The target is a WG repeat-containing protein from Anaerotignum sp., possibly a single domain of it. Its binding site spans several strands and adjoining loops, mixing charged and hydrophobic side chains.

Target sequence: MGYQGIYRYYDKNGEISRETYELQSGFSEGLSAVLDKETGKYGYADEKGNMVISPTFDYAERFQDGYAVVKQIIPNENGIRTVKVGVIKNPLMR

Starting antibody Fv: VH: QVQLVQSGAEVKKPGSSVKVSCKASGGSSSSFIYHISWVRQAPGQGLEWMGGIVRTRGTTNYAQKFQGRVTITADESTSTAYMELSSLRSEDTAVYYCARARDSGVLPVWGQGTTVTVSS VL: DIQMTQSPSSVSTSVGDRVTITCRASQDIDIFLAWYQQKPGKAPKLLIYDTERLQSGVPSRFSGSGSGTDFTLTISTLQPEDFATYYCQQSRTDLLTFGGGTKVDIK

This is the structural model for those sequences.
Amino acid sequence: MGYQGIYRYYDKNGEISRETYELQSGFSEGLSAVLDKETGKYGYADEKGNMVISPTFDYAERFQDGYAVVKQIIPNENGIRTVKVGVIKNPLMR
Amino acid sequence: QVQLVQSGAEVKKPGSSVKVSCKASGGSSSSFIYHISWVRQAPGQGLEWMGGIVRTRGTTNYAQKFQGRVTITADESTSTAYMELSSLRSEDTAVYYCARARDSGVLPVWGQGTTVTVSS
Amino acid sequence: DIQMTQSPSSVSTSVGDRVTITCRASQDIDIFLAWYQQKPGKAPKLLIYDTERLQSGVPSRFSGSGSGTDFTLTISTLQPEDFATYYCQQSRTDLLTFGGGTKVDIK
């Protein structure tokens, strides 16, 4: 099954357009990375299509063992871009 | 889906100025804050970045080669960016592109190009 | 300014061949390197960003690699629609620069 196409994503105010988002790899631990095609940023959506983590990362891996590796491109004080690597905890887990 | 539509071709005399417009359209998106770069390409030549607006930092940057001759502006109310190049010379004959940049400086969306011909 | 040196300037090749294009930055640009394809009379098209990330809709025969100052675009099995000019572009800072381009022509 392809993960390219139209999916329903929800926020607290209702359905978000799926034409803007592209599912990346499928679900792991209840979440899948989703690309916002307008911004080039990744977030995570659940299996019901709810956006659980808003698109803020420049790179997002699958959740594994309760965590996922993410990256952000951050301009420093001088406007020079750097990559910040982080690990986030699955918000669906205690 | 955002599209960039540029103003039409221009024929100019040396010493004059040209102002090219670049209108963002498509959808009812509220993303009126964007980064716009201007890139030109002379006949048979490569791509040459001229400058751009980075709205998340409130800055406008120009390549050193064009500093003092190029002015890049934007009008959010019309979703239109402008590039004005003054003191035109024959070597300014080129296709001028606008492109929407991501925060990373990558250019995923390009206008169709505007041909500017500078001839005596 | 960060200068981008692209090589070769042109290559004559055949459908099915593997094509490798290189780009060298005058100083460390980390991963902030993009690749574009341009066909005559058309605007450039983004292929790869952040060195190795494939833009949506771009075929998987395109790949990018490198870091720091040396970067490579690879077309694993050239298709007829891949005859075009390719440009690298750095975005380490807001002062963007392009490489000189590589024209990929039919042999």
């Amino acid at each position: 099954m392809g993960y390219q196409g139209i999916y329903r994503y929800y926020d607290k105010n209702g359905e978000i357009s799926r034409e803007t988002y592209e599912l990346q790899s499928g679900f792991s631990e209840g979440l899948s990375a989703v690309l916002d095609k307008e911004t080039g940023k990744y977030g995570y959506a659940d299996e019901k299509g709810n956006m659980v983590i808003s698109p803020t990362f420049d790179y997002a891996e699958r959740f594994q063992d309760g965590y996922a590796v993410v990256k952000q491109i951050i301009p420093n004080e001088n406007g020079i871009r750097t990559v910040k690597v982080g690990v986030i905890k699955n918000p669906l887990m205690r | 889906q955002v599209q960039l539509v540029q103003s039409g071709a221009e024929v100019k005399k040396p010493g004059s100025s040209v102002k090219v417009s670049c209108k963002a359209s498509g959808g009812s998106s509220s993303s009126f804050i964007y980064h716009i770069s201007w890139v030109r390409q002379a006949p048979g030549q490569g791509l040459e970045w001229m400058g751009g607006i980075v709205r998340t930092r409130g800055t406008t940057n120009y390549a050193q080669k064009f500093q003092g001759r190029v002015t890049i502006t934007a009008d959010e109310s019309t979703s239109t960016a402008y590039m004005e190049l003054s003191s035109l010379r024959s070597e300014d004959t080129a296709v001028y592109y606008c492109a929407r940049a991501r925060d990373s400086g990558v250019l995923p969306v390009w206008g169709q190009g505007t041909t500017v011909t500078v001839s005596s | 300014d960060i200068q981008m040196t692209q090589s070769p300037s042109s290559v004559s090749t055949s459908v099915g061949d593997r094509v490798t294009i290189t780009c060298r930055a005058s100083q460390d640009i980390d991963i902030f390197l993009a690749w574009y394809q341009q066909k005559p009379g058309k605007a450039p098209k983004l292929l790869i960003y952040d060195t190795e990330r494939l833009q949506s809709g771009v075929p998987s025969r395109f790949s990018g690699s490198g870091s720091g100052t040396d970067f490579t675009l690879t077309i694993s099995t050239l298709q007829p629609e891949d005859f075009a000019t390719y440009y690298c572009q750095q975005s380490r800072t807001d002062l963007l620069t392009f490489g000189g381009g590589t024209k990929v022509d039919i042999k």

Numbering is sequential along each chain. Binder residues are labelled heavy or light, and unlabelled residues are the target's. No experiment stands behind these structures or binding outcomes; all are computed predictions.

In the starting model, CDR-H3 and CDR-L3 hydrogen-bond to R81, which also forms a salt bridge with light D94. Light F32 lies against I73, R81, T82 and V83, and heavy R102 against T39 and G40.

## Round 1

Judged against the running best, here the starting design, the heavy S29L/D103Y variant's predicted hold on the target is far looser. Heavy S29 in CDR-H1 only grazes E38, while heavy D103 in CDR-H3 bonds to R81 through its main chain. Both replacements add bulk and one removes a charge, but the variant has no reliable placement, leaving the cause open.

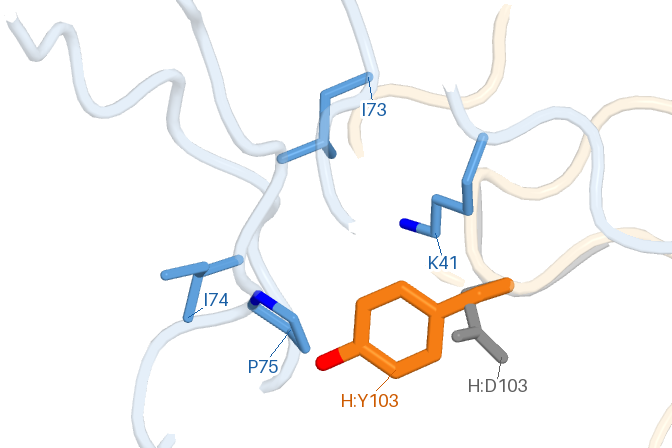
Heavy D103Y is shown near K41, I73, I74 and P75, with the old side chain gray, the new one orange and target residues blue. Each close-up shows one of several predicted models, with close polar atoms joined by dashes; the text goes by what most predictions agree on, which may be fewer bonds.

## Round 2

For heavy S29R/R57K/R102E with light T93R, the prediction is reduced binding. In the starting design, heavy R57 sits near the like-charged R81, heavy R102 rests on T39 and G40, and light T93 makes a main-chain bond to R81. Another arginine near R81 could be repulsive, but without a dependable model no replacement can be singled out.

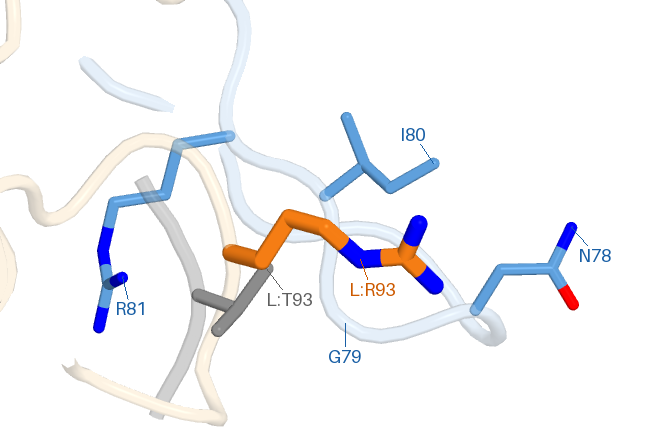
Light T93R is shown with N78, G79, I80 and R81.

## Round 3

With heavy S28R, the binder is predicted to hold the target more firmly. The serine in CDR-H1 has no lasting contact, whereas the arginine forms salt bridges with D36 and E38, lies against E38 and bonds to it through the main chain. A long, positive side chain evidently reaches an acidic patch that serine cannot. This variant becomes the running best.

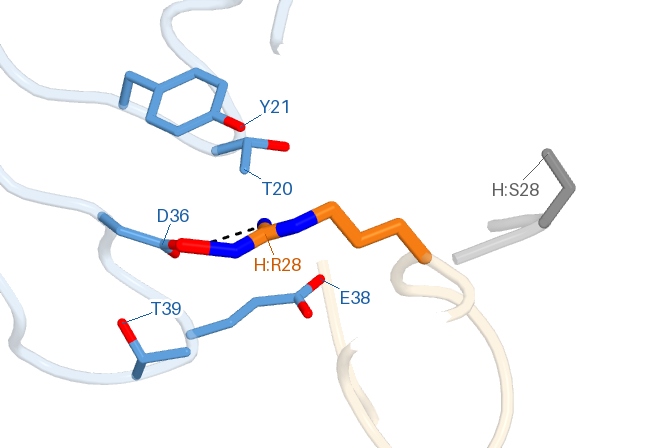
Heavy S28R is shown with Y21, D36, E38 and T39, the old binder laid onto the new pose.

## Round 4

Against the running best, the light F32Y variant's computed hold is far looser. The phenylalanine in CDR-L1 covers I73, R81, T82 and V83, and the tyrosine variant finds no convincing pose. The only addition is a hydroxyl, which suggests that this largely nonpolar patch lacks either room or a bonding partner for it.

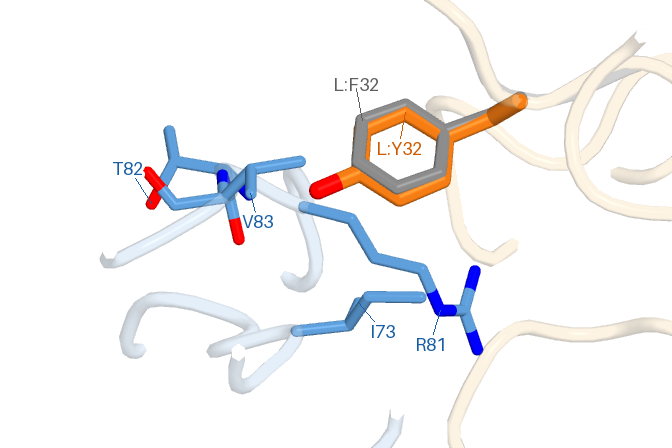
Light F32Y, laid onto the earlier pose, is shown with I73, R81, T82 and V83.

## Round 5

For light F32K, the prediction is greatly reduced binding. The ring's contacts again give way to an uncertain pose. Lysine would bring a positive charge beside R81 and against the hydrophobic I73 and V83, probably a poor match for both surfaces.

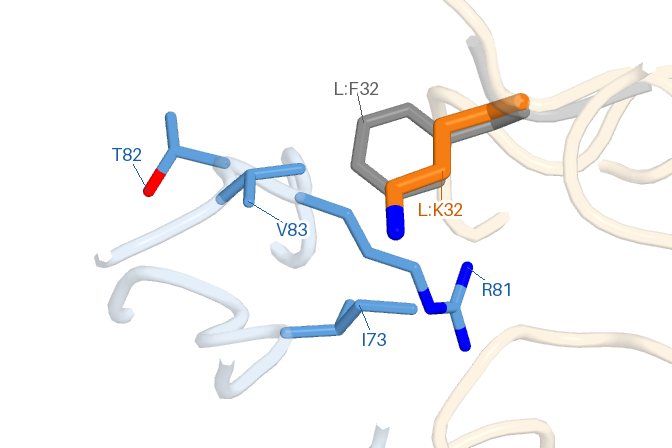
Light F32K, laid onto the earlier pose, is shown with I73, R81, T82 and V83.

## Round 6

With light F32L/S91N, the binder is expected to hold the target more firmly. The leucine keeps the contacts with I73, R81 and V83 but not T82, and the asparagine in CDR-L3 keeps the serine's main-chain bond to R81. Light D30 now meets V83 and light D94 meets G79, while light R92 leaves I80. An aromatic ring thus appears unnecessary here, although the gain cannot be assigned to either replacement. Both carry forward.

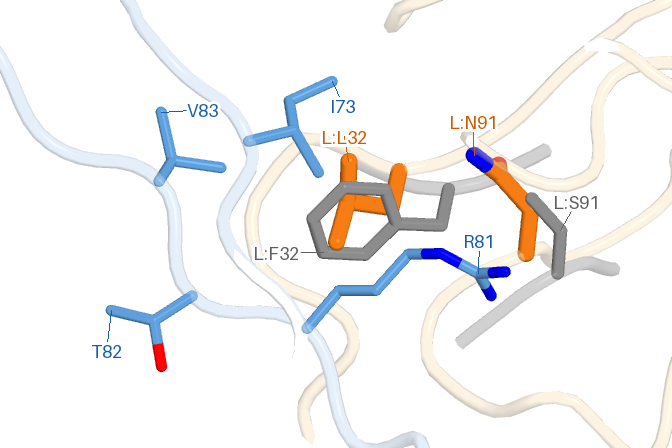
Light F32L/S91N is shown with I73, R81, T82 and V83.

## Round 7

Judged against the running best, the predicted hold of heavy D103E with light T93S is neither firmer nor looser. Heavy D103 by now forms a salt bridge with K41 but lies near the like-charged D58. Glutamate gives up both, so loss and relief may cancel. Both positions keep their main-chain bonds to R81, light R92 gains contacts with I80 and R81, and heavy R57 withdraws from G79 and R81. Neither replacement is retained.

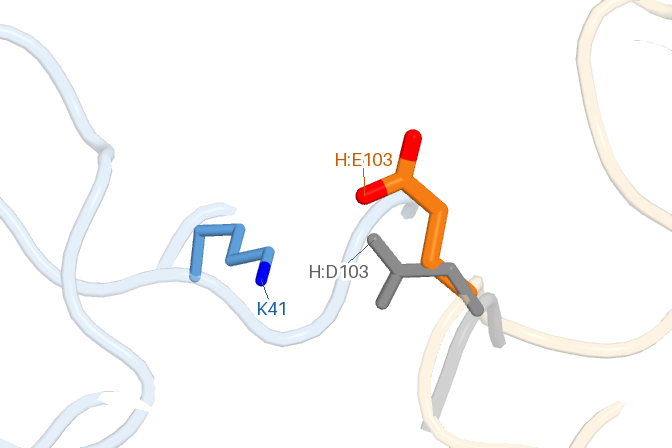
Heavy D103E is shown with K41.

## Round 8

For heavy R57M/D103E/G105W with light R92W, the prediction is greatly reduced binding. In the running best, heavy R57 in CDR-H2 lies against E77 and G79, heavy D103 pairs with K41, heavy G105 brushes R81, and light R92 bonds to R81 backbone to backbone. The variant cannot be placed reliably. The tryptophans may crowd the loops around R81, though that is not tested separately.

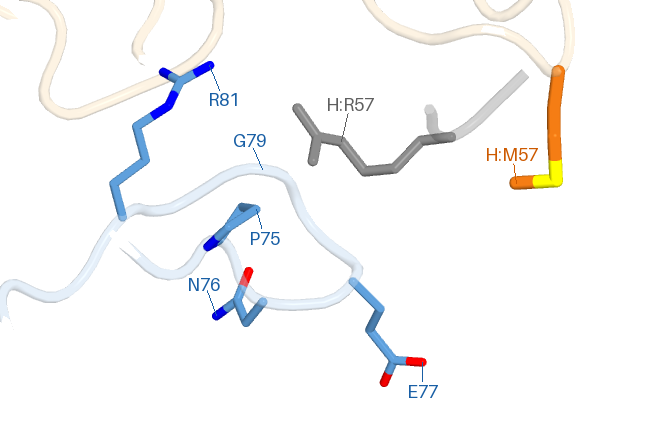
Heavy R57M, laid onto the earlier pose, is shown with P75, E77, G79 and R81.

## Round 9

With heavy D103E and light L96D, the binder is predicted to hold the target about as firmly. Light L96 in CDR-L3 has no stable contact, whereas aspartate forms a salt bridge with R81. Heavy E103 keeps its main-chain bond to R81 but again loses K41, and heavy V2 and heavy R57 give up contacts with E38 and G79, respectively. The new ion pair brings no net gain in this combination, and the running best stands.

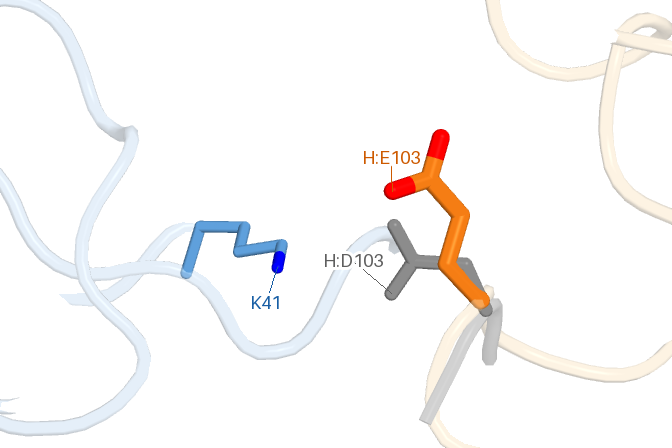
Heavy D103E is shown with K41.

## Round 10

Against the running best, the heavy S104D variant's modelled hold is far looser. The serine in CDR-H3 bonds to R81 through its main chain, and the aspartate variant has no settled pose. An acid near arginine might seem favorable, but a carboxylate may be too large or too costly to shield from water at this spot.

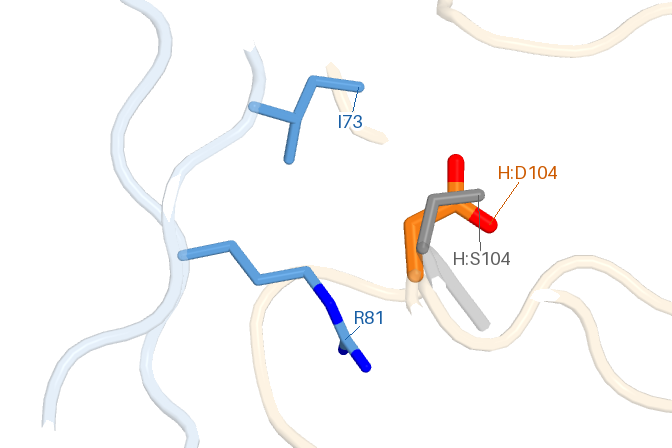
Heavy S104D, laid onto the earlier pose, is shown with I73 and R81.

## Round 11

For heavy R102Y/D103E with light T93S/L96D, the prediction is enhanced binding. Heavy Y102 keeps the arginine's contacts with T39 and G40, extends onto K37 and hydrogen-bonds to its backbone. Heavy E103 now retains the K41 salt bridge and the bond to R81 while avoiding D58. Light D96 pairs with R81, while light S93 loses its bond there and only skims the target.

A neutral ring plausibly suits the neighborhood of K37 and K41 better than arginine does. The tyrosine is also the only replacement absent from the neutral rounds 7 and 9, but it is never tested alone, so the gain belongs to the set. All four carry forward.

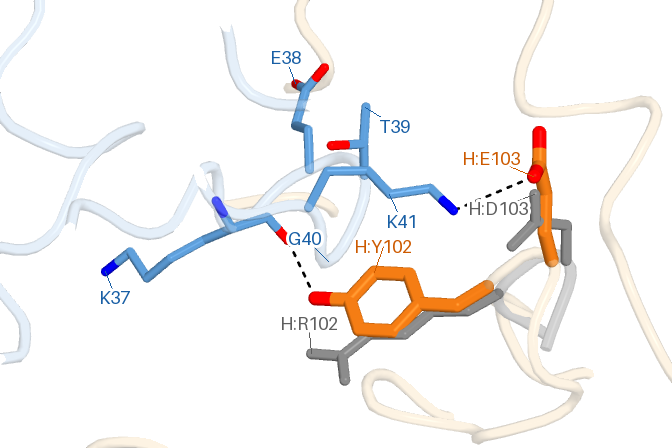
Heavy R102Y/D103E is shown with K37, E38, T39, G40 and K41.

## Round 12

With light D96L, a reversion, the binder is expected to hold the target about as firmly. Leucine loses the salt bridge and only brushes R81, but light D94 takes up that pairing and light S93 bonds to R81 through its main chain. This compensation probably makes the aspartate dispensable, although it stays in the running best.

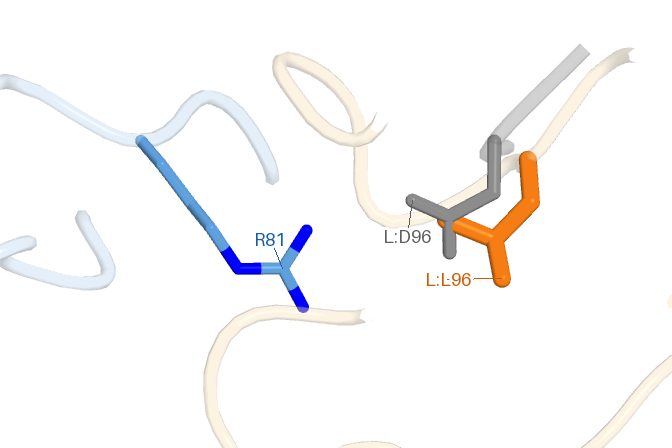
Light D96L is shown with R81.

## Round 13

Judged against the running best, the heavy S104G variant's predicted hold is looser. Glycine preserves the main-chain bond to R81, and light S93 gains one, so the contacts do not explain the decline. Serine may fill a small space or steady CDR-H3, a role that neither flexible glycine nor charged aspartate would reproduce.

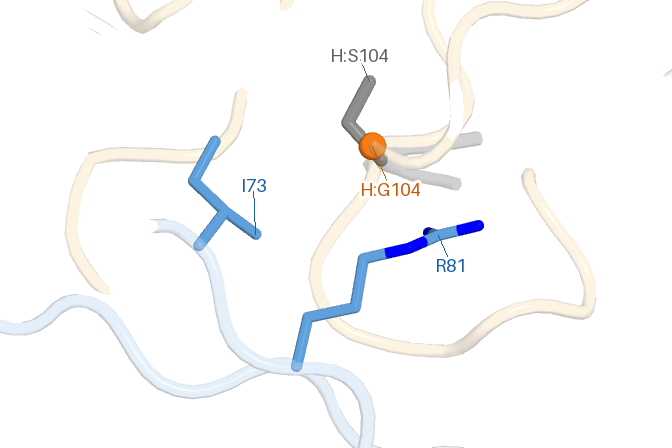
Heavy S104G is shown with I73 and R81.

## Round 14

For heavy G27H/S29L with light I31L/S93L, the prediction is greatly reduced binding. Light L93 gains packing against I80 and a main-chain bond to R81, and heavy H27 grazes E38 as glycine does. Heavy L29 and light L31 lose their predecessors' faint contacts. Heavy R28, though unchanged, loses its D36 salt bridge and its packing and main-chain bond with E38. Replacing its small neighbors may reshape CDR-H1, but the effects are not separated.

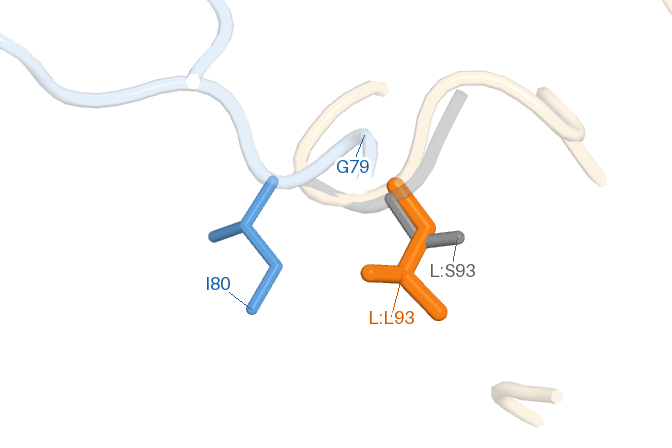
Light S93L is shown with G79 and I80.

## Round 15

With heavy R100K/G105R and light L32V/D96F, the binder is predicted to hold the target far less firmly. In the running best, heavy R100 bonds to the E38 backbone, heavy G105 lies beside R81, light L32 covers I73, R81 and V83, and light D96 pairs with R81. No trustworthy pose emerges. Added positive charge near R81 and the shorter reach of valine are possible causes, neither isolated.

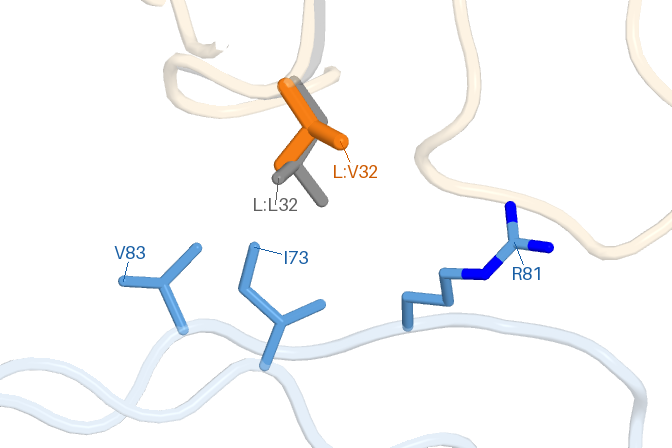
Light L32V, laid onto the earlier pose, is shown with I73, R81 and V83.

## Final design

The best design is that of round 11, carrying heavy S28R/R102Y/D103E and light F32L/S91N/T93S/L96D. Its predicted binding is far better than the start's, with moderate confidence in the modelled interface.

Final sequence: VH: QVQLVQSGAEVKKPGSSVKVSCKASGGRSSSFIYHISWVRQAPGQGLEWMGGIVRTRGTTNYAQKFQGRVTITADESTSTAYMELSSLRSEDTAVYYCARAYESGVLPVWGQGTTVTVSS VL: DIQMTQSPSSVSTSVGDRVTITCRASQDIDILLAWYQQKPGKAPKLLIYDTERLQSGVPSRFSGSGSGTDFTLTISTLQPEDFATYYCQQNRSDLDTFGGGTKVDIK

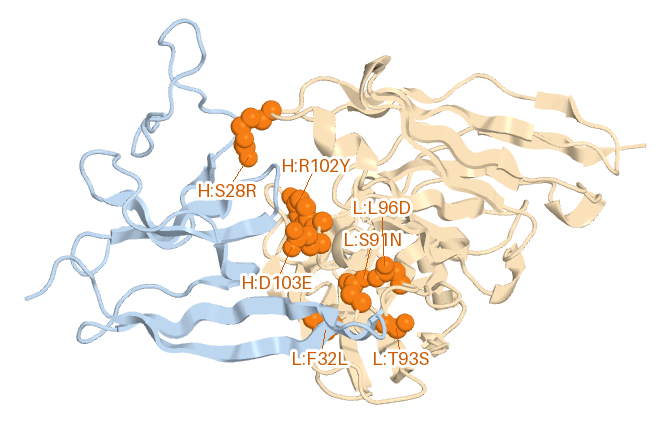
The whole final complex shows the target in pale blue, the binder in pale orange and side chains differing from the start as orange spheres.

## What the target favors

The predictions favor a binder that surrounds R81 with main-chain hydrogen bonds, from heavy 103 and 104 and light 91 and 92. An acid at light 94 or 96 can pair with R81, apparently interchangeably. Heavy 104 does best with serine, and light 32 suits a nonpolar leucine or phenylalanine against I73 and V83.

At the acidic D36 and E38, arginine at heavy 28 gives the only gain traced to a single replacement. Nearby, the favored combination has tyrosine at heavy 102 along K37, T39 and G40, an acid at heavy 103 facing K41, and heavy R100 bonded to the E38 backbone. Light Y49, light R53 and light S56 add hydrogen bonds to Y42, Y59 and E22, respectively.

The predictions disfavor tyrosine or lysine at light 32 and aspartate or glycine at heavy 104. Less certainly, since the evidence comes from combined replacements, they argue against larger residues flanking heavy R28 and against extra bulk or positive charge crowded around R81.